# Mutating a helical minibinder against a DUF3883 domain

The starting design was a 78-residue minibinder with three helices, modelled against a DUF3883 domain-containing protein from Lacticaseibacillus paracasei.

Target: MGEILVLKKEKKSLIDAGKVELANQVEHVSQTQGDGLGYDIKSFYPNGSLKYIEVKTTWGHGNLPFFLSQNEMKFSKENKNQYVLVRVYDLPRNGHVPGKFYEIKGDLSQQLDISPQTYVARFDKGAKK

Starting binder: QRLSEIRWADFPPDFRDLIRRFFDLYDRAEADPDDVAVVREMLQAQDELLARFRELFPGIEATAQEVGANFARAAAEQ

Here is the predicted structure of the unmutated complex.
Amino acid sequence: MGEILVLKKEKKSLIDAGKVELANQVEHVSQTQGDGLGYDIKSFYPNGSLKYIEVKTTWGHGNLPFFLSQNEMKFSKENKNQYVLVRVYDLPRNGHVPGKFYEIKGDLSQQLDISPQTYVARFDKGAKK
Amino acid sequence: QRLSEIRWADFPPDFRDLIRRFFDLYDRAEADPDDVAVVREMLQAQDELLARFRELFPGIEATAQEVGANFARAAAEQ
């Protein structure tokens, strides 16, 4: 869903570098192969090296936290030399300013301040009258 | 049909409610970014809005950011 902006930017970047054949191979993997792979887009650097992209999109500000799955964390660790997380944030105004983004490369566990989420549990029937 | 032609009145009432809920959560998350529960709810509302937008307007090709900008403009018109 939010990957369309990143797909367009990746293809344009490769075309601008004269790599039309690579641009034609950019793939929206989460759409074509489904969830669970740990990334959304298969792209390339201009030299032909693989680039695995995960996209996190928010309409909120860039300082808001975002959530990572176990598969995403694992994939970034196993593929750190080829992995990029792209965070797309803020809303464009009047369409004149493109969506803002930043990139995080490599093993996400080494690049981010990560807080594991836990569940708080309570048994309602444990309360006395 | 183009994204720029879609106005507040074009949305079903339950979809308008979801847009209002998103912006309430957006304001709360902006005021306290460390409230992980509110941020999670905001992102869940965002994902639902995008999914339902595609169902309501399947012929419109737009980025998530463009759809969100339309919602902000449409909500300001009410």
């Amino acid at each position: 869903m939010g990957e369309i902006l990143v797909l367009k930017k990746e293809k344009k970047s490769l075309i601008d570098a004269g790599k039309v054949e690579l641009a034609n191979q950019v793939e929206h993997v989460s759409q074509t192969q489904g969830d669970g792979l740990g990334y959304d887009i298969k792209s390339f650097y201009p030299n032909g090296s693989l680039k695995y992209i995960e996209v996190k999109t928010t309409w909120g500000h860039g300082n808001l936290p975002f959530f990572l799955s176990q598969n995403e964390m694992k994939f970034s660790k196993e593929n750190k030399n080829q992995y990029v997380l792209v965070r797309v944030y803020d809303l464009p105004r009047n369409g004149h300013v493109p969506g803002k983004f930043y990139e995080i490369k490599g093993d996400l566990s080494q690049q981010l301040d990560i807080s594991p989420q836990t569940y708080v549990a309570r048994f309602d029937k444990g309360a006395k009258k | 049909q183009r994204l720029s032609e879609i106005r507040w009145a074009d949305f079903p009432p339950d979809f308008r409610d979801l847009i209002r809920r998103f912006f309430d959560l957006y304001d709360r998350a902006e005021a306290d970014p460390d409230d992980v529960a509110v941020v999670r709810e905001m992102l869940q509302a965002q994902d639902e809005l995008l999914a339902r937008f595609r169902e309501l307007f399947p012929g419109i090709e737009a980025t998530a950011q463009e759809v969100g900008a339309n919602f902000a403009r449409a909500a300001a018109e009410q």

All three helices met target W59, surrounding it with binder F22, Y26, Q46, L49, L50, A64 and F71. Helix 1 continued past target H61 to L64, helix 2 lay across target T58, P65 and F67, and helix 3 reached target V88, D90 and P92.

Both the structures and the effects of mutations were computed by a prediction model, not measured. Each variant was compared with the baseline, the best design up to that point.

## 1. E30→Y

Binder E30, in helix 1, lay against target H61 and hydrogen-bonded to it. With tyrosine there, the design was expected to be a weaker binder. Y30 still touched H61 but made no hydrogen bond, and in this setting the ring apparently did not repay that loss.

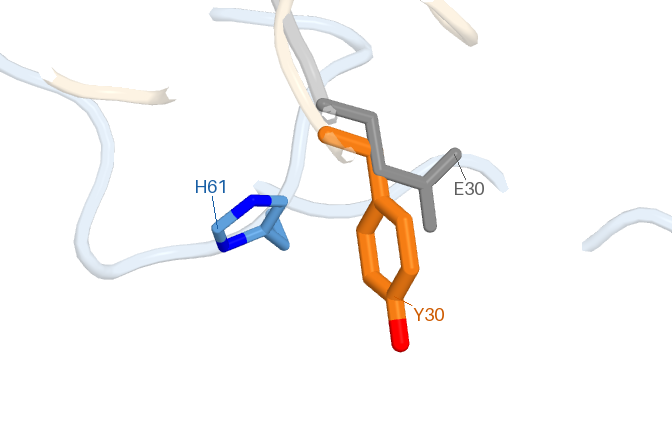
E30→Y beside target H61, with the old side chain gray, the new one orange and target residues blue. Here and below, any dashes link polar atoms that lie close in one sampled model; the description keeps to bonds found in a majority of the models.

## 2. Y26→F/Q46→I/A72→T

Y26 in helix 1 rested on target W59 and G60, while A72 in helix 3 grazed target L91. Q46 in helix 2 contacted target T58 and W59 and hydrogen-bonded to the backbone of T57 and W59.

Predicted binding dropped sharply, and no reliable pose emerged. Two polar groups near W59 had gone at once, but the damage could not be assigned to one mutation.

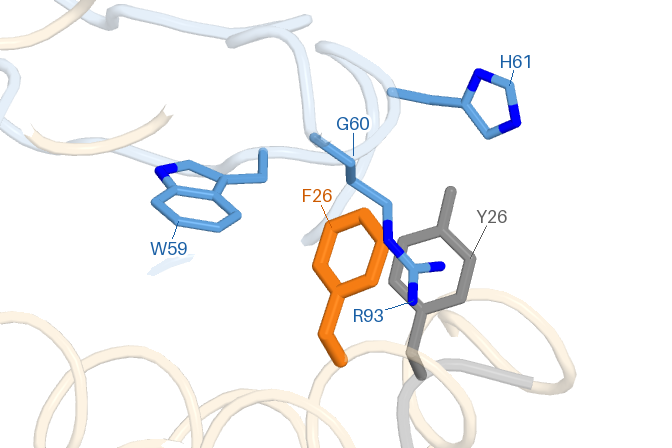
Y26→F with target W59, G60, H61 and R93.

## 3. Q46→M

This variant replaced only Q46, whose amide bonded to the backbone of target T57 and W59. It was expected to be a much weaker binder, and the model could not place it with confidence. Methionine has similar reach but no amide, suggesting that the starting design, as it stood, relied on those bonds.

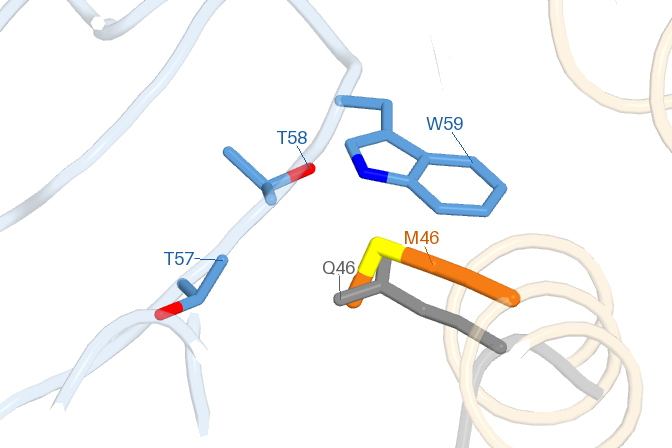
Q46→M with target T57, T58 and W59.

## 4. Y26→D/Q46→V/T63→D

Y26 and Q46 both contacted target W59, and T63, in the loop before helix 3, touched target L5. The prediction was for far weaker binding, with no dependable pose. Shorter side chains may have left W59 poorly covered, and a carboxylate is an awkward partner for leucine, though these effects were not separated.

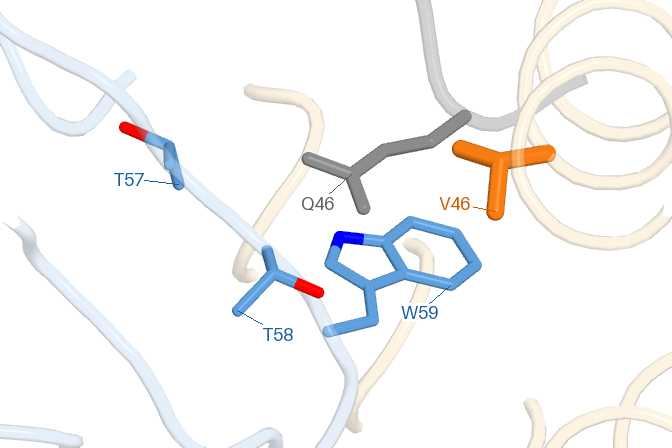
Q46→V with target T57, T58 and W59.

## 5. F22→Y/L50→I/Q65→F

F22 in helix 1 and L50 in helix 2 leaned on target W59. Q65 in helix 3 touched target V88 and P92 and hydrogen-bonded to the D90 backbone.

A much weaker binder was expected, and its placement was uncertain. Phenylalanine cannot supply the glutamine's hydrogen bond, but reshaping the pocket around W59 could equally have been responsible.

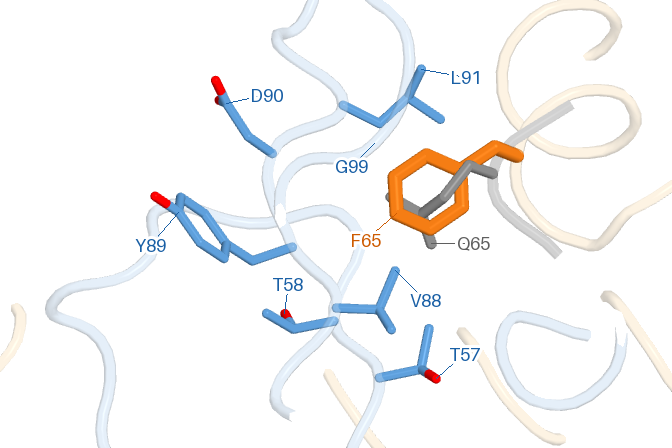
Q65→F with target T57, T58, V88, Y89, D90, L91 and G99.

## 6. L50→D

L50 formed part of the nonpolar wall around target W59. Aspartate left the design expected to bind far more weakly, without a convincing pose. A short, charged side chain would cover the indole poorly and be costly to bury.

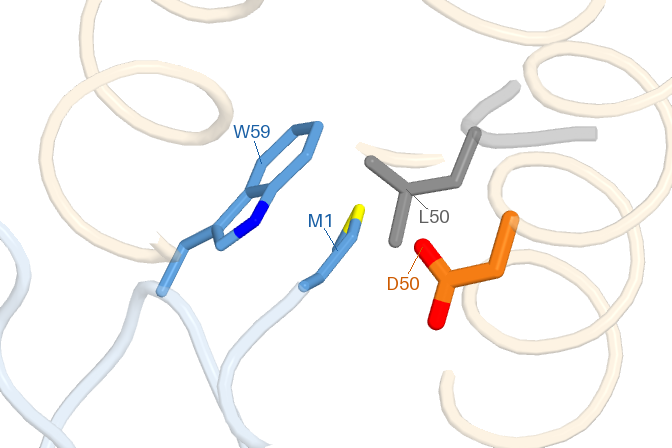
L50→D with target M1 and W59.

## 7. A29→N

The methyl group of A29, in helix 1, sat against target L64. This variant was also expected to be a much weaker binder, with no trustworthy arrangement on the target. Asparagine is larger, more polar and less helix-friendly, any of which might have mattered.

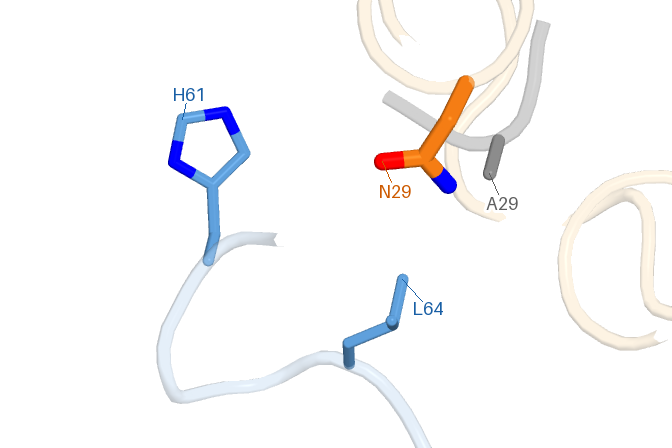
A29→N with target H61 and L64.

## 8. V36→I

V36, early in helix 2, contacted target F67. Predicted binding was essentially unchanged, and the baseline stayed. I36 kept F67 and also reached target P65, so there seemed to be room for another carbon but little reward for it.

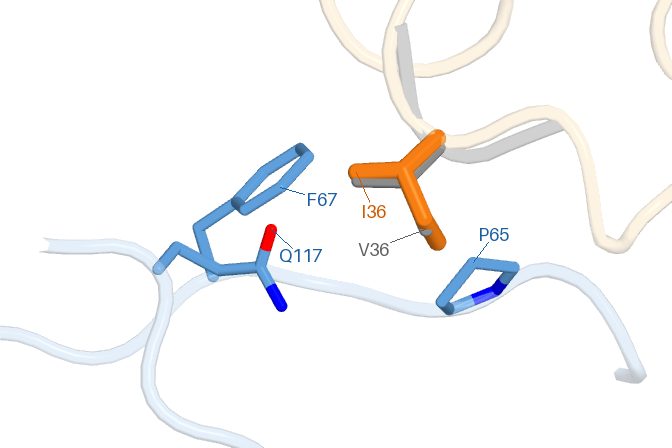
V36→I with target P65, F67 and Q117.

## 9. V36→P

The same valine against target F67 became proline. This time a far weaker binder was expected, and no pose was well supported. Since isoleucine was tolerated, the likely problem was proline's shorter reach or its constraint on the backbone.

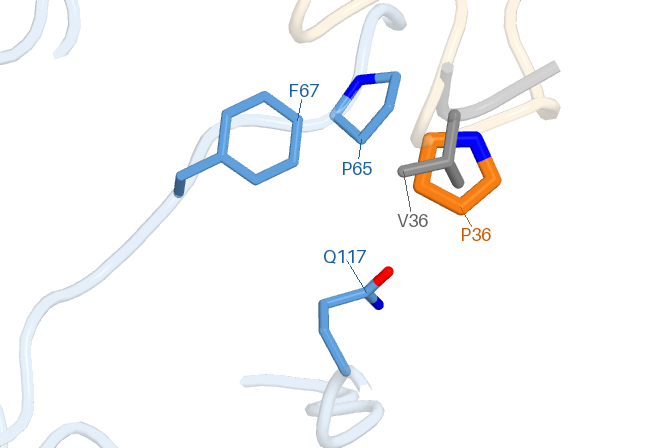
V36→P, laid onto the earlier design's pose, with target P65, F67 and Q117.

## 10. Y26→R

The ring of Y26 lay on target W59 and G60. With arginine, the design was expected to be a stronger binder, and it became the baseline.

R26 kept the G60 contact and hydrogen-bonded to the W59 backbone. Nearby, binder E30 gained a bond to the target H61 backbone and contact with L64, while binder Q65 lost target P92. A long, flexible hydrogen-bond donor probably suited the backbone of this loop, enough to outweigh the like charge of nearby target R93.

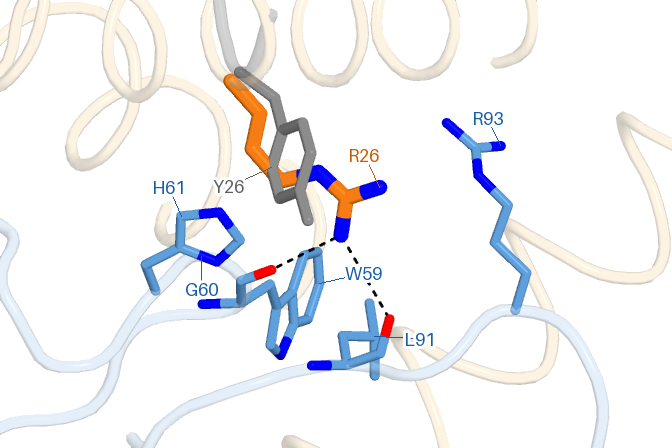
Y26→R with target W59, G60, H61, L91 and R93.

## 11. A29→I/V36→A/R40→T

In the new baseline, A29 only brushed target L64, while V36 and R40 in helix 2 covered target F67. Expected binding fell steeply, and the pose was unresolved. Shortening both helix 2 residues may have uncovered F67, although the bulkier I29 could also have contributed.

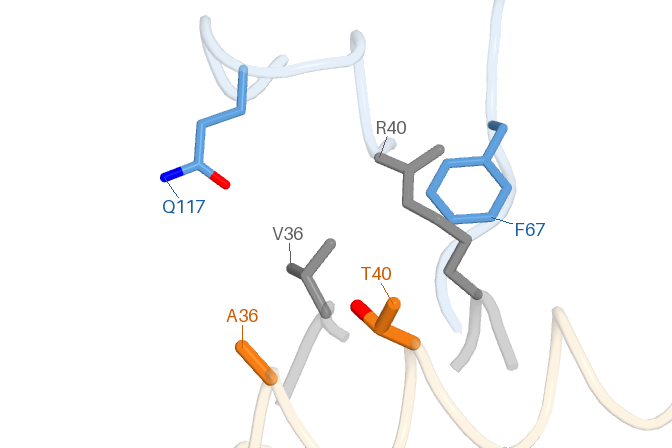
R40→T and V36→A with target F67 and Q117.

## 12. G68→A

G68, in helix 3, made only glancing contact with target W59 and L91. Adding a methyl group gave what was expected to be a weaker binder.

A68 settled against both residues, but binder Q65 lost its hydrogen bonds to target W59 and the D90 backbone, and binder T63 left target L5. The methyl probably acted as a wedge, gaining local contact while displacing its neighbours.

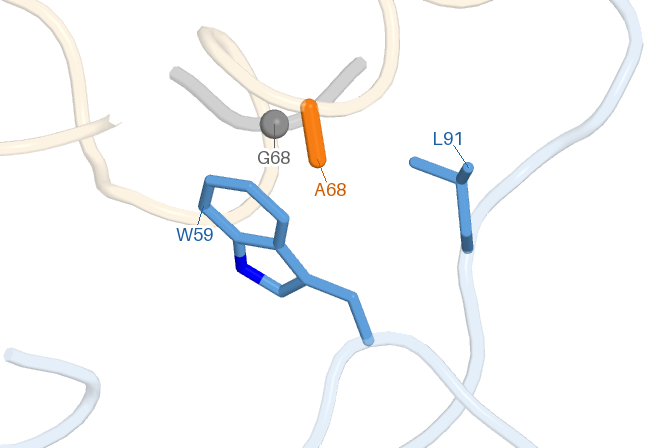
G68→A with target W59 and L91.

## 13. F22→M/A29→F/Q65→W

F22 contacted target W59, and A29 skimmed target L64. Q65 touched target V88 and V97 and hydrogen-bonded to W59 and the D90 backbone.

The combination was expected to be a much weaker binder and had no credible pose. It removed a ring from the W59 pocket, added two elsewhere and gave up the Q65 amide, so no single cause stood out.

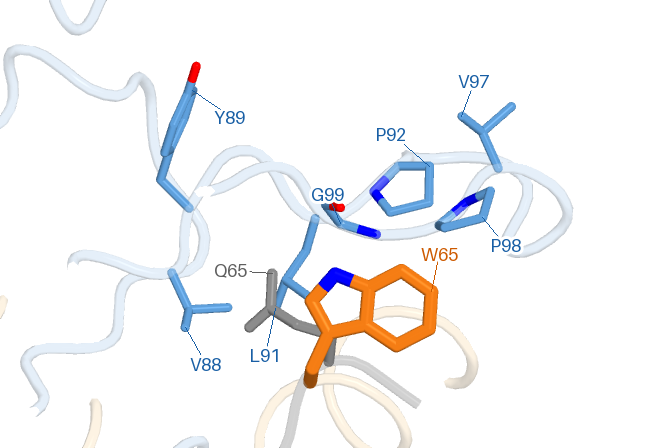
Q65→W with target V88, Y89, L91, P92, V97, P98 and G99.

## 14. A29→G/V39→T/A69→L

A29 was just within reach of target L64, and V39 in helix 2 contacted target P65 and F67. A69 in helix 3 lightly touched target L91, G95 and V97. Far weaker binding was predicted.

G29 still grazed L64, while T39 kept P65 but lost F67. Binder L69 and Q65 gained target P92, and binder T63 lost target I4. Poorer coverage of F67 or a glycine-loosened helix might explain the drop, but neither was tested alone.

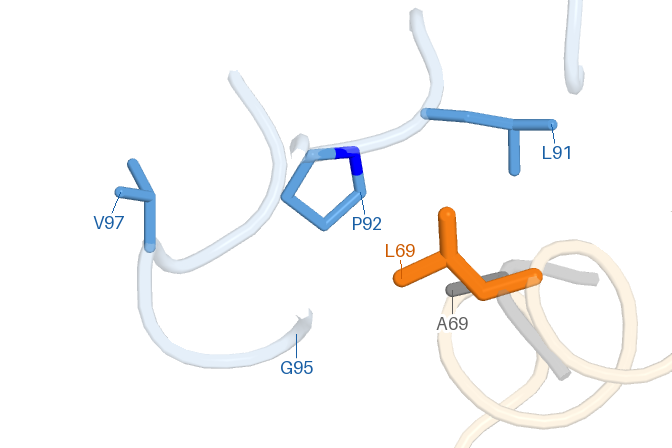
A69→L with target L91, P92, G95 and V97.

## 15. A64→R

Binder A64, in helix 3, hydrogen-bonded through its backbone to target W59. The arginine variant was expected to be a much weaker binder.

R64 kept that bond and reached target M1, G2 and T57. Binder D27 gained a salt bridge to target R93, while binder T63 lost target I4. These mostly added contacts did not explain the decline.

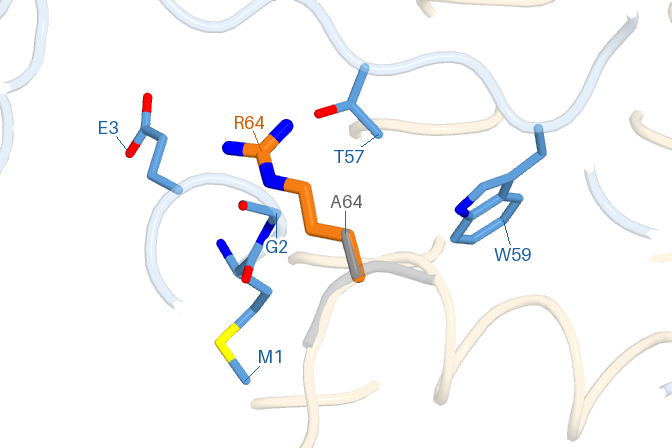
A64→R with target M1, G2, E3, T57 and W59.

## 16. E30→Y/Q46→M/F57→Y

E30 touched target H61 and L64 and bonded to the H61 backbone. Q46 contacted target T58 and W59 and bonded to the backbone of T57 and W59. Binder F57, in a loop, had no consistent target contact.

Together, the mutations were expected to make a stronger binder, and all three were kept. Y30 retained the H61 backbone bond and spanned target G60, H61 and L64. M46 traded its hydrogen bonds for packing along target T57, T58 and W59, while Y57 still made no lasting contact.

E30→Y and Q46→M had each hurt the prediction when made alone in the starting design. Perhaps R26, by bonding to the W59 backbone, made the Q46 amide dispensable. The pairing itself or Y57 could also have mattered, and no variant separated these possibilities.

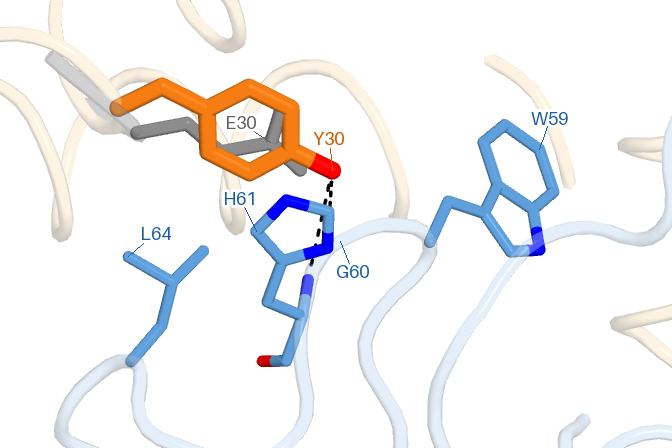
E30→Y with target W59, G60, H61 and L64.

## What this target wants from a binder

The best design carried Y26→R/E30→Y/Q46→M/F57→Y. It was expected to be a much stronger binder than the start, and its interface was modelled with confidence.

Final binder: QRLSEIRWADFPPDFRDLIRRFFDLRDRAYADPDDVAVVREMLQAMDELLARFRELYPGIEATAQEVGANFARAAAEQ

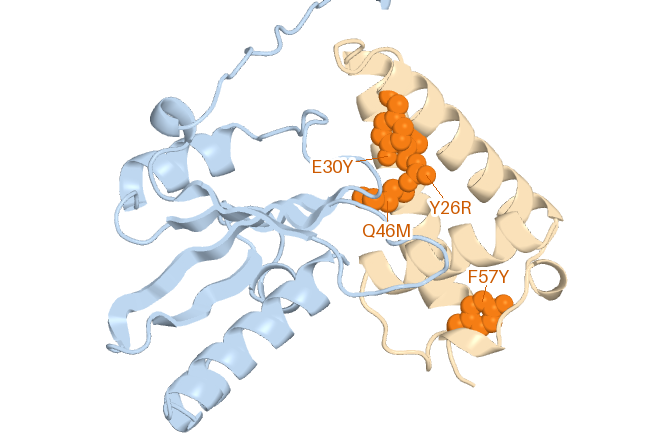
The final complex, with the target pale blue, the binder pale orange and side chains that differ from the start as orange spheres.

The predictions favored a nonpolar enclosure for target W59, built from binder F22, M46, L49, L50 and F71, with hydrogen bonds to the surrounding backbone. Binder R26 bonded to the target backbone at W59 and Y30 at H61. Binder Q65 ended up bonding to target W59 and the backbone of T58, Y89 and D90, which suggested keeping a polar amide there. Tyrosine at 30 and methionine at 46 were favored only together, alongside R26 and Y57.

The second patch, target L64, P65 and F67, was covered by binder P33, V36, V39, R40, M42 and L43, with valine or isoleucine serving equally at 36.

The predictions argued against aspartate at binder position 50, proline at 36 and asparagine at 29. They also favored leaving A64 and G68 small, since larger side chains there added contacts yet weakened expected binding.